Designing a minibinder against a cyanobacterial HEPN domain

How does a small helical protein hold on to a surface where exposed aromatic rings lie among acids, bases and histidines? The rings offer greasy surface to cover, but any polar group buried along with them gives up water and needs a new partner. That was the problem posed by this HEPN domain-containing protein from Cyanophyceae.

The target sequence: MNDLSEARSLLNAANRDLRAMSGMTDSQVFADEIFGFHGQQTAEKALKAWISALGEVFPFTHDVAALLRIIEAKGYDVSSFWELAAFNDFAVRLRYAELENDVEPLDREQSIAMAQAIYQHVDNFISGQVSS

The starting binder, 93 residues long: GLSKAEKLYLRLKEISGKKLKDRPREFIERFFELLGDKNVTLKEMFVELLKFFVSEEEAEEIAEELDDEEIIDVLFDLYDYFREKAEEQEKKQ

Here is the predicted structure of the unmutated complex.
């Protein structure tokens, strides 16, 4: 039996972070670390919602790439979502000033679009589970 | 097996139930203030947030025991916990 109640709860939480980051397009007002943190929260919670909807138990982790690998290992196509891993450690990497040259700033419009895409994909997936 | 980060998170959550039941919004506000301050290192941010639970001396000792990935894990877990608590307080208003 799928845990669709947990999946919807997690997806609702992801949506709250998605709405927050969608309002943070002005980098003069909102630091990259804060924008990236909300992006990370959106991706993580949406992916955990997807895992829950599969009837699986997601690990105790915040690693977006690891969550994607779990879904891929279950036979699902995640090829459109690997760029979400850019949120994974963005805020931390920016805090190490000497490493700032190794970390490109997030494109906020593209980041919002990617976060919206994973949210919508998982919403559709959960809806499909109910319909079947 | 629980990881060091999981064990610390559970300990801090237990302490929070005794000390922070009325202050989840203050934790969240401080979290973002520190996260957005580029003059604050990850370890400094962690120590400042741990002061909600323990003395500064204890916070510094804890921070020395963890690597950056473990610190990030604890910070994200604490954020999730207090975000939920802050939302519960908003519903009461």
């Amino acid at each position: 039996m799928n845990d669709l109640s947990e999946a919807r709860s997690l997806l609702n939480a992801a949506n709250r972070d998605l709405r927050a980051m969608s309002g943070m397009t002005d980098s003069q007002v909102f630091a990259d670390e804060i924008f990236g943190f909300h992006g990370q929260q959106t991706a993580e919670k949406a992916l955990k919602a997807w895992i829950s909807a599969l009837g699986e138990v997601f690990p105790f982790t915040h690693d977006v790439a690891a969550l994607l690998r779990i879904i891929e290992a279950k036979g699902y196509d995640v090829s459109s979502f690997w760029e979400l891993a850019a949120f994974n450690d963005f805020a931390v990497r920016l805090r190490y000033a000497e490493l700032e040259n190794d970390v490109e700033p997030l494109d906020r419009e593209q980041s919002i679009a990617m976060a919206q895409a994973i949210y919508q994909h998982v919403d559709n997936f959960i809806s499909g589970q109910v319909s079947s | 097996g629980l990881s060091k980060a999981e064990k610390l998170y559970l300990r801090l959550k237990e302490i929070s139930g005794k000390k922070l039941k009325d202050r989840p919004r203050e934790f969240i506000e401080r979290f973002f203030e520190l996260l957005g301050d580029k003059n604050v290192t990850l370890k400094e941010m962690f120590v400042e947030l741990l002061k909600f639970f323990v003395s500064e001396e204890e916070a510094e000792e804890i921070a020395e025991e963890l690597d950056d990935e473990e610190i990030i894990d604890v910070l994200f877990d604490l954020y999730d916990y207090f975000r939920e608590k802050a939302e519960e307080q908003e519903k009461k208003q």

All structures and outcomes here were computed by comparing predicted interfaces, and none was measured.

At the start, the binder's helix 2 lay against target I34, F37 and H38, helix 5 ran past target H62, K45 and R16, and helix 1 touched target F60. Each design mutated the baseline, meaning the best binder so far. Every mutation named is in the binder.

1. Carrying L35→K and F76→Y, the binder was predicted to lose much of its affinity. L35, on helix 2, had covered target E33, I34 and F37, while F76, on helix 5, met target F37, Q40 and H62. No reliable pose emerged, perhaps because both mutations brought polar groups into close packing.

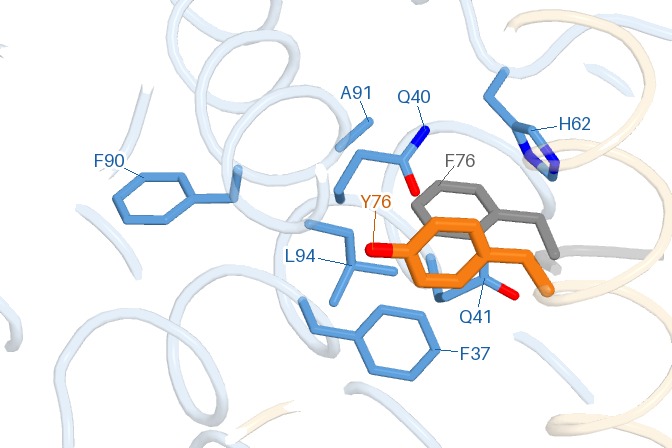
F76→Y near target F37, Q40 and H62, with the old side chain gray, the new one orange and target residues blue. Here and below, any dashes link polar atoms that lie close in one sampled model; the text follows the consensus of the predictions, so the two can differ.

2. Under L35→Q, D80→N and E87→D, predicted affinity went down. Leucine became polar, while on helix 5 the acid paired with target K45 was neutralized and the one paired with target R16 shortened. The pose was too uncertain to separate these effects.

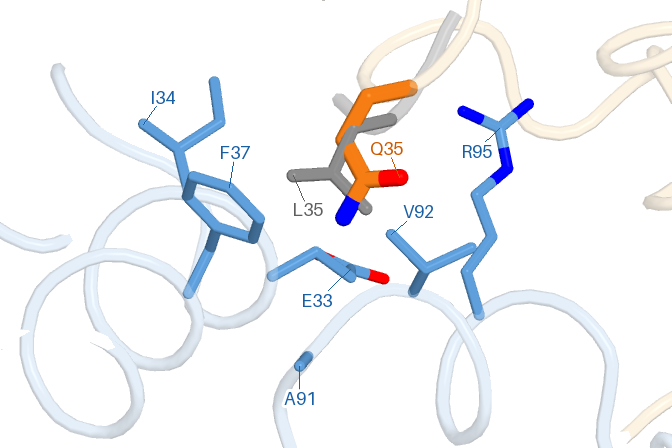
L35→Q beside target E33, I34 and F37.

3. The Y9→K, F32→M variant was expected to keep about the baseline's affinity. Position 9, on helix 1, left target F60. On helix 2, methionine kept target F37 but gave up I34 and H38. The pose shifted and binder L42 reached target L94, possibly compensating.

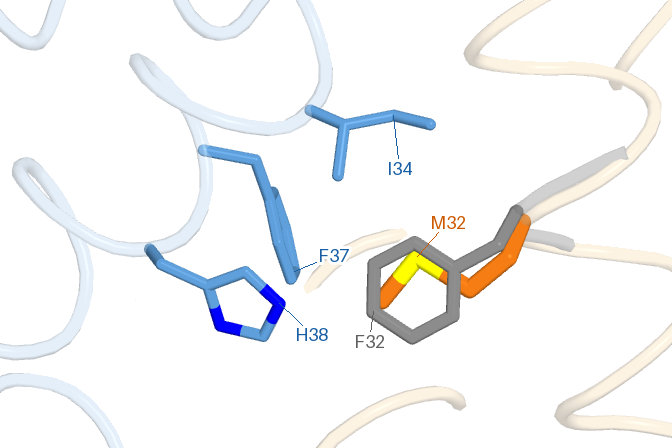
F32→M beside target I34, F37 and H38.

4. Set against the baseline, F76→Y with Y79→L was computed to be worse. Tyrosine kept the old partners of position 76 and added target V92, while leucine, a turn further along, kept target F37 but lost Q41. The contacts alone did not explain the decline.

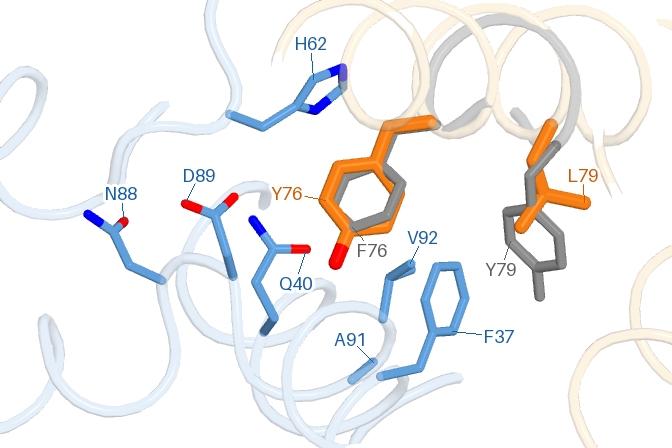
F76→Y and Y79→L near target F37, Q40, H62 and V92.

5. With F32→R and D73→Y in place, the binder underperformed the baseline in the prediction. The new tyrosine on helix 5 settled against target F60 and H62, but arginine abandoned target I34, F37 and H38. That loss plausibly outweighed the gain.

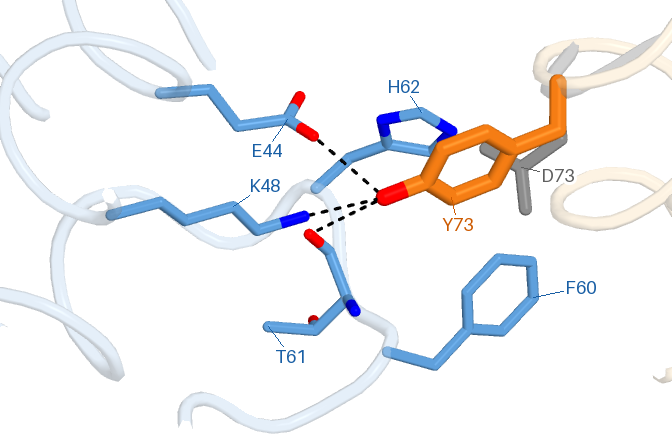
D73→Y near target F60 and H62, with the old binder laid onto the new pose.

6. Carrying F32→Q, L35→I and G36→P, the binder was expected to lose affinity. Glutamine retained only target I34, isoleucine traded target F37 for L94, and the pose shifted. Uncovering F37 was a likely cost, though proline may also have strained helix 2.

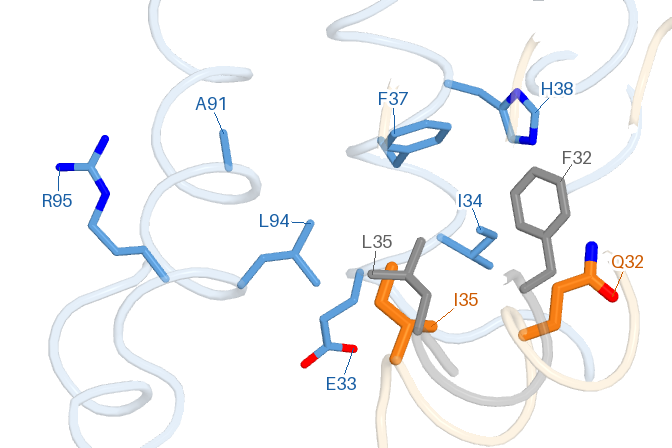
L35→I and F32→Q around target I34, F37 and L94.

7. Under L34→M, D73→E and D80→L, computed affinity dropped sharply, with no dependable pose. L34 had bonded to target R95 through its backbone, and D73 had only grazed target H62. Leucine at 80 could no longer pair with target K45 and may have sat poorly among charges.

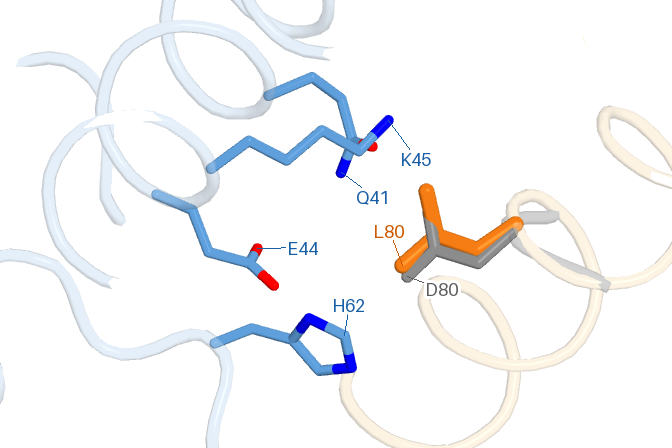
D80→L near target E44 and K45, with the variant laid onto the earlier pose.

8. The K38→H, E87→Y variant was predicted to bind about as well as the baseline. The loop histidine rested on target E33. Tyrosine still lay against target R16, and binder E84 took over the salt bridge, which may have cushioned the change.

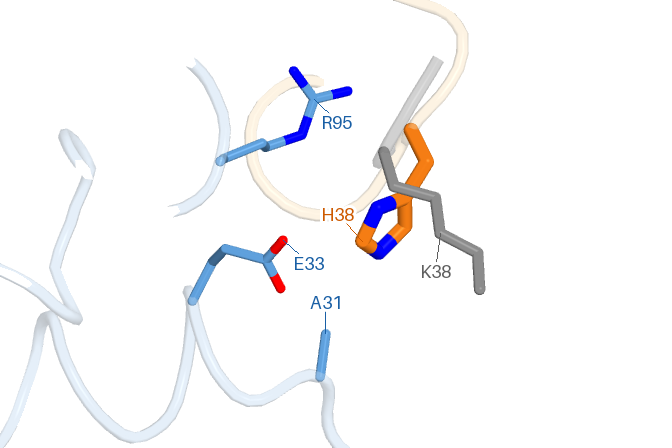
K38→H near target E33 and R95.

9. Set against the baseline, L34→Y, Y79→K and E87→D came out roughly equivalent in the calculation. Position 34 kept its bond to target R95, as a backbone contact can. Lysine still touched target F37, though near the like charge of K45, and aspartate lost target R16. A new hydrogen bond from binder E69 to target H62 may have offset these costs.

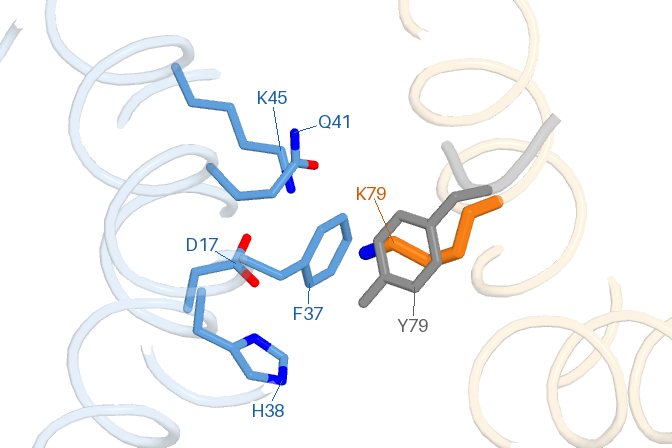
Y79→K near target F37, Q41 and K45.

10. With E6→V, D73→K and F76→H in place, the modelled binder fell far short of the baseline. E6 had touched target F60, the charge beside target H62 was reversed, and the ring at 76 became more polar. Without a credible pose, the cause stayed open.

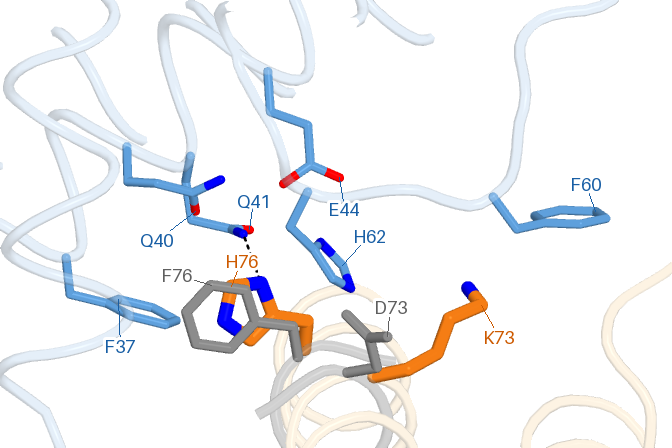
F76→H and D73→K near target F37, F60 and H62.

11. Carrying F31→V, V40→I and E87→R, the binder was predicted to weaken greatly, and its placement was uncertain. F31 had covered target F37, and the V40 backbone had bonded to target R95. Losing the ring, or setting arginine against target R16, could each have hurt.

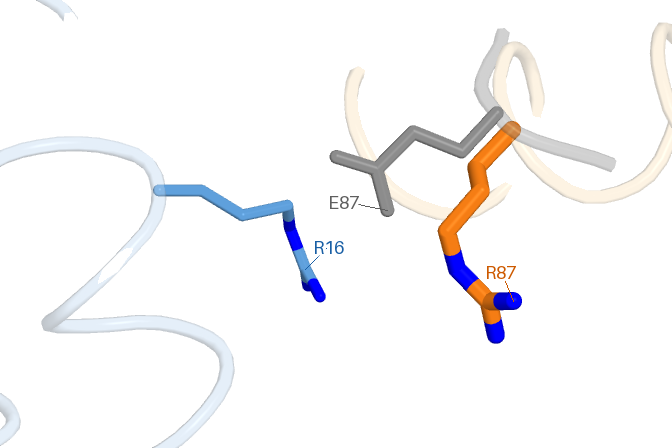
E87→R beside target R16, with the variant laid onto the earlier pose.

12. Under F32→Y, D73→S and D77→G, predicted affinity rose greatly. Tyrosine kept target I34 and H38, left F37, and added a hydrogen bond to H38. Serine touched target F60, and glycine gave up the aspartate's hold on target F60 and H62. Binder E69 now bonded to H62, and binder A5 reached F60. Removing two neighboring acids may have let helix 5 settle, but no mutation was tested alone. All three entered the new baseline.

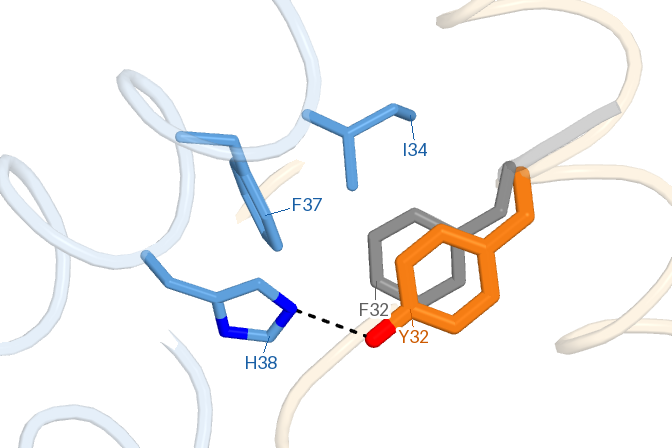
F32→Y beside target I34, F37 and H38.

13. The L35→V, F76→I variant was expected to lose a great deal of affinity. Both positions let go of target F37, and 76 also lost target Q40. Being hydrophobic was apparently not enough, since these smaller, beta-branched side chains lacked the reach.

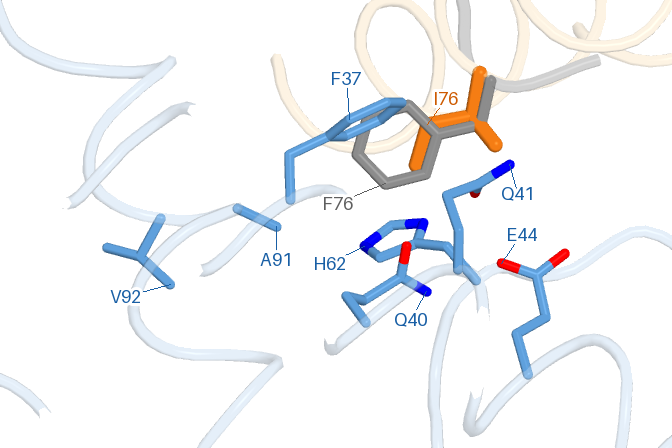
F76→I near target F37, Q40 and H62.

14. Set against the baseline, V54→I with Y79→F was computed to be about equal. Loop position 54 stayed clear of the target. Phenylalanine kept target F37 and added H38, suggesting that the hydroxyl at 79 contributed little.

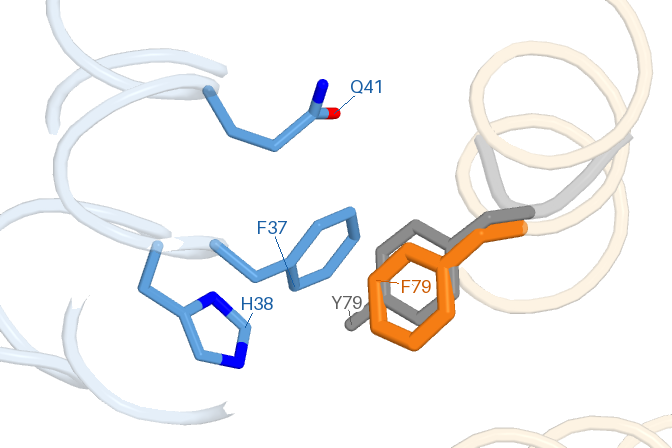
Y79→F near target F37, H38 and Q41.

15. With Y9→E and K38→P in place, the binder was predicted to underperform the baseline. Glutamate left target F60, and proline erased the salt bridge that K38 now made with target E33. The pose shifted and binder E69 lost target H62, so the damage seemed to spread beyond the mutations.

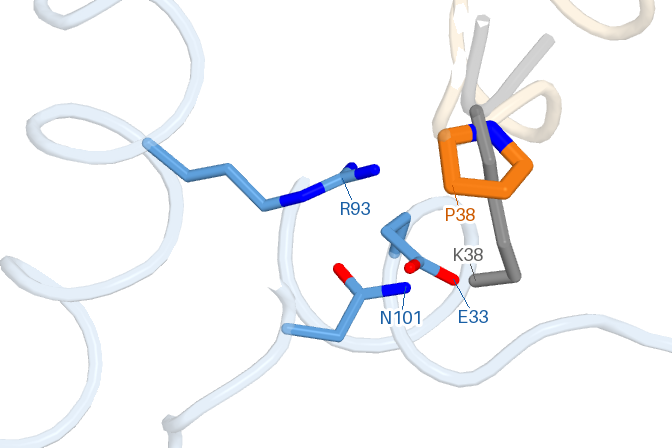
K38→P near target E33 and R93.

16. Carrying L35→Q and M45→G, the binder was expected to bind less tightly. Glutamine bonded to the backbone of target A91 but lost E33 and F37, apparently a poor exchange. M45 had only brushed target R95, although glycine may have loosened helix 3.

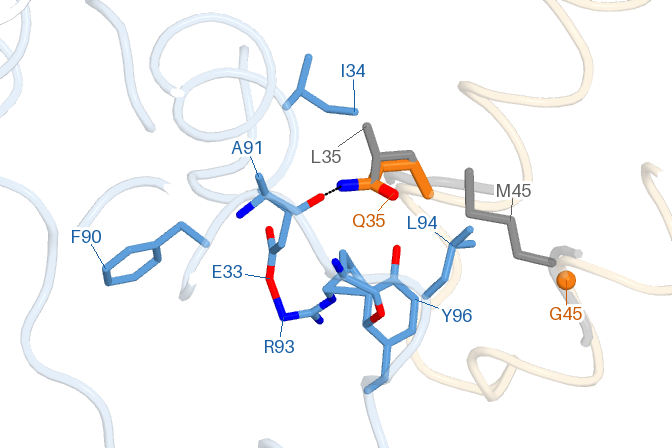
L35→Q and M45→G near target E33, I34 and A91.

17. Under S73→D and Y79→H, modelled affinity went up. The restored aspartate kept target F60 and hydrogen-bonded to both the backbone and side chain of target H62, which it had scarcely reached at the start. Histidine stayed on target F37. Binder Y32 moved onto F37, giving up target I34 and its hydrogen bond to H38. The bonds to H62 were a plausible source of the gain, though unproven. Both mutations joined the baseline.

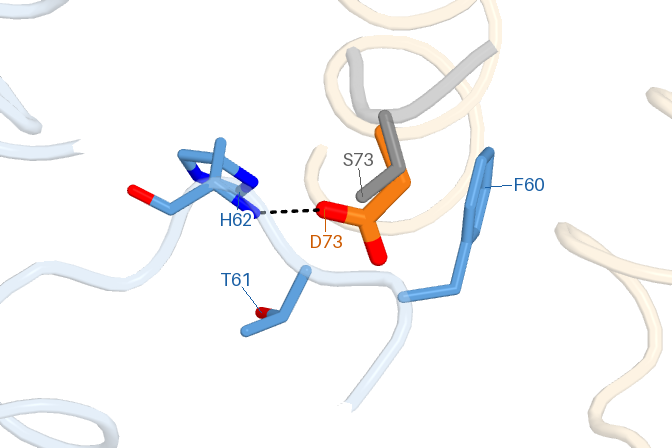
S73→D beside target F60, T61 and H62.

18. The I72→Y, F76→M variant was predicted to lose substantial affinity. On helix 5, tyrosine kept target V92 but left H62, methionine lost target Q40, and binder E69 lost its hydrogen bond to H62. The fit around that histidine appeared sensitive to shape.

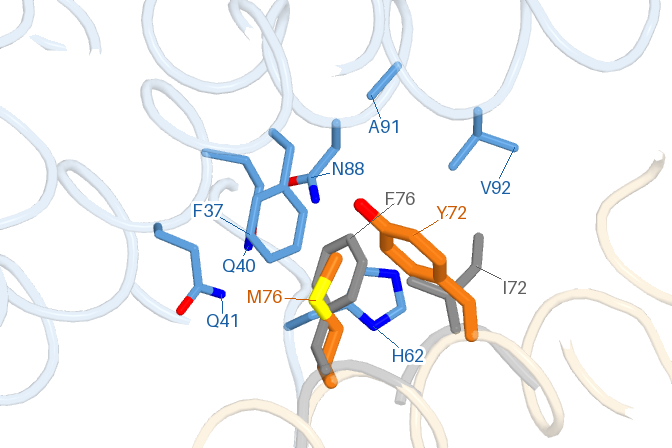
F76→M and I72→Y near target F37, Q40, H62 and V92.

The best binder was therefore design 17, with a confidently modelled interface and a predicted affinity far above the start. Its net mutations were F32→Y, D77→G and Y79→H.

The final sequence: GLSKAEKLYLRLKEISGKKLKDRPREFIERFYELLGDKNVTLKEMFVELLKFFVSEEEAEEIAEELDDEEIIDVLFGLHDYFREKAEEQEKKQ

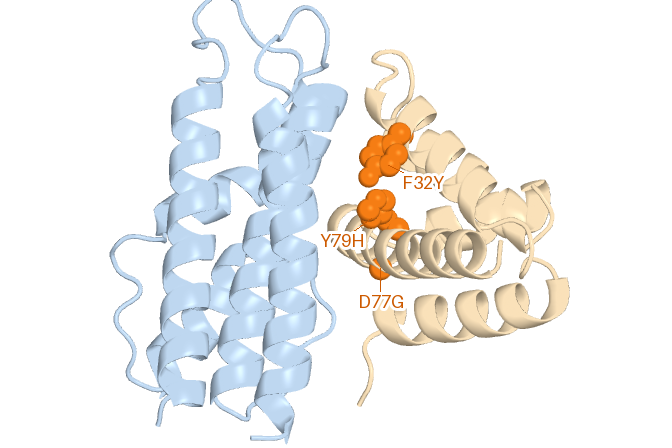
The final complex, with the target pale blue, the binder pale orange and side chains that differ from the start as orange spheres.

So what did this target want? Above all, the predictions favored covering target F37 with binder F31, L35, F76 and a ring at 32, tyrosine in the best design. Every design that replaced L35 or F76 fared worse, though always alongside other mutations. Position 79 was more forgiving, accepting histidine, phenylalanine or lysine.

Around target H62, the predictions favored snug packing from binder I72 and F76 and hydrogen bonds from the acids E69 and D73, with glycine at 77. At the edges, binder helix 1 rested on target F60, backbone groups held target R95, and binder D80 and E87 paired with target K45 and R16, though the R16 pairing looked dispensable. The things to avoid, on these predictions, were polar or smaller side chains at 35 and 76, arginine or glutamine at 32, and probably prolines around the end of helix 2.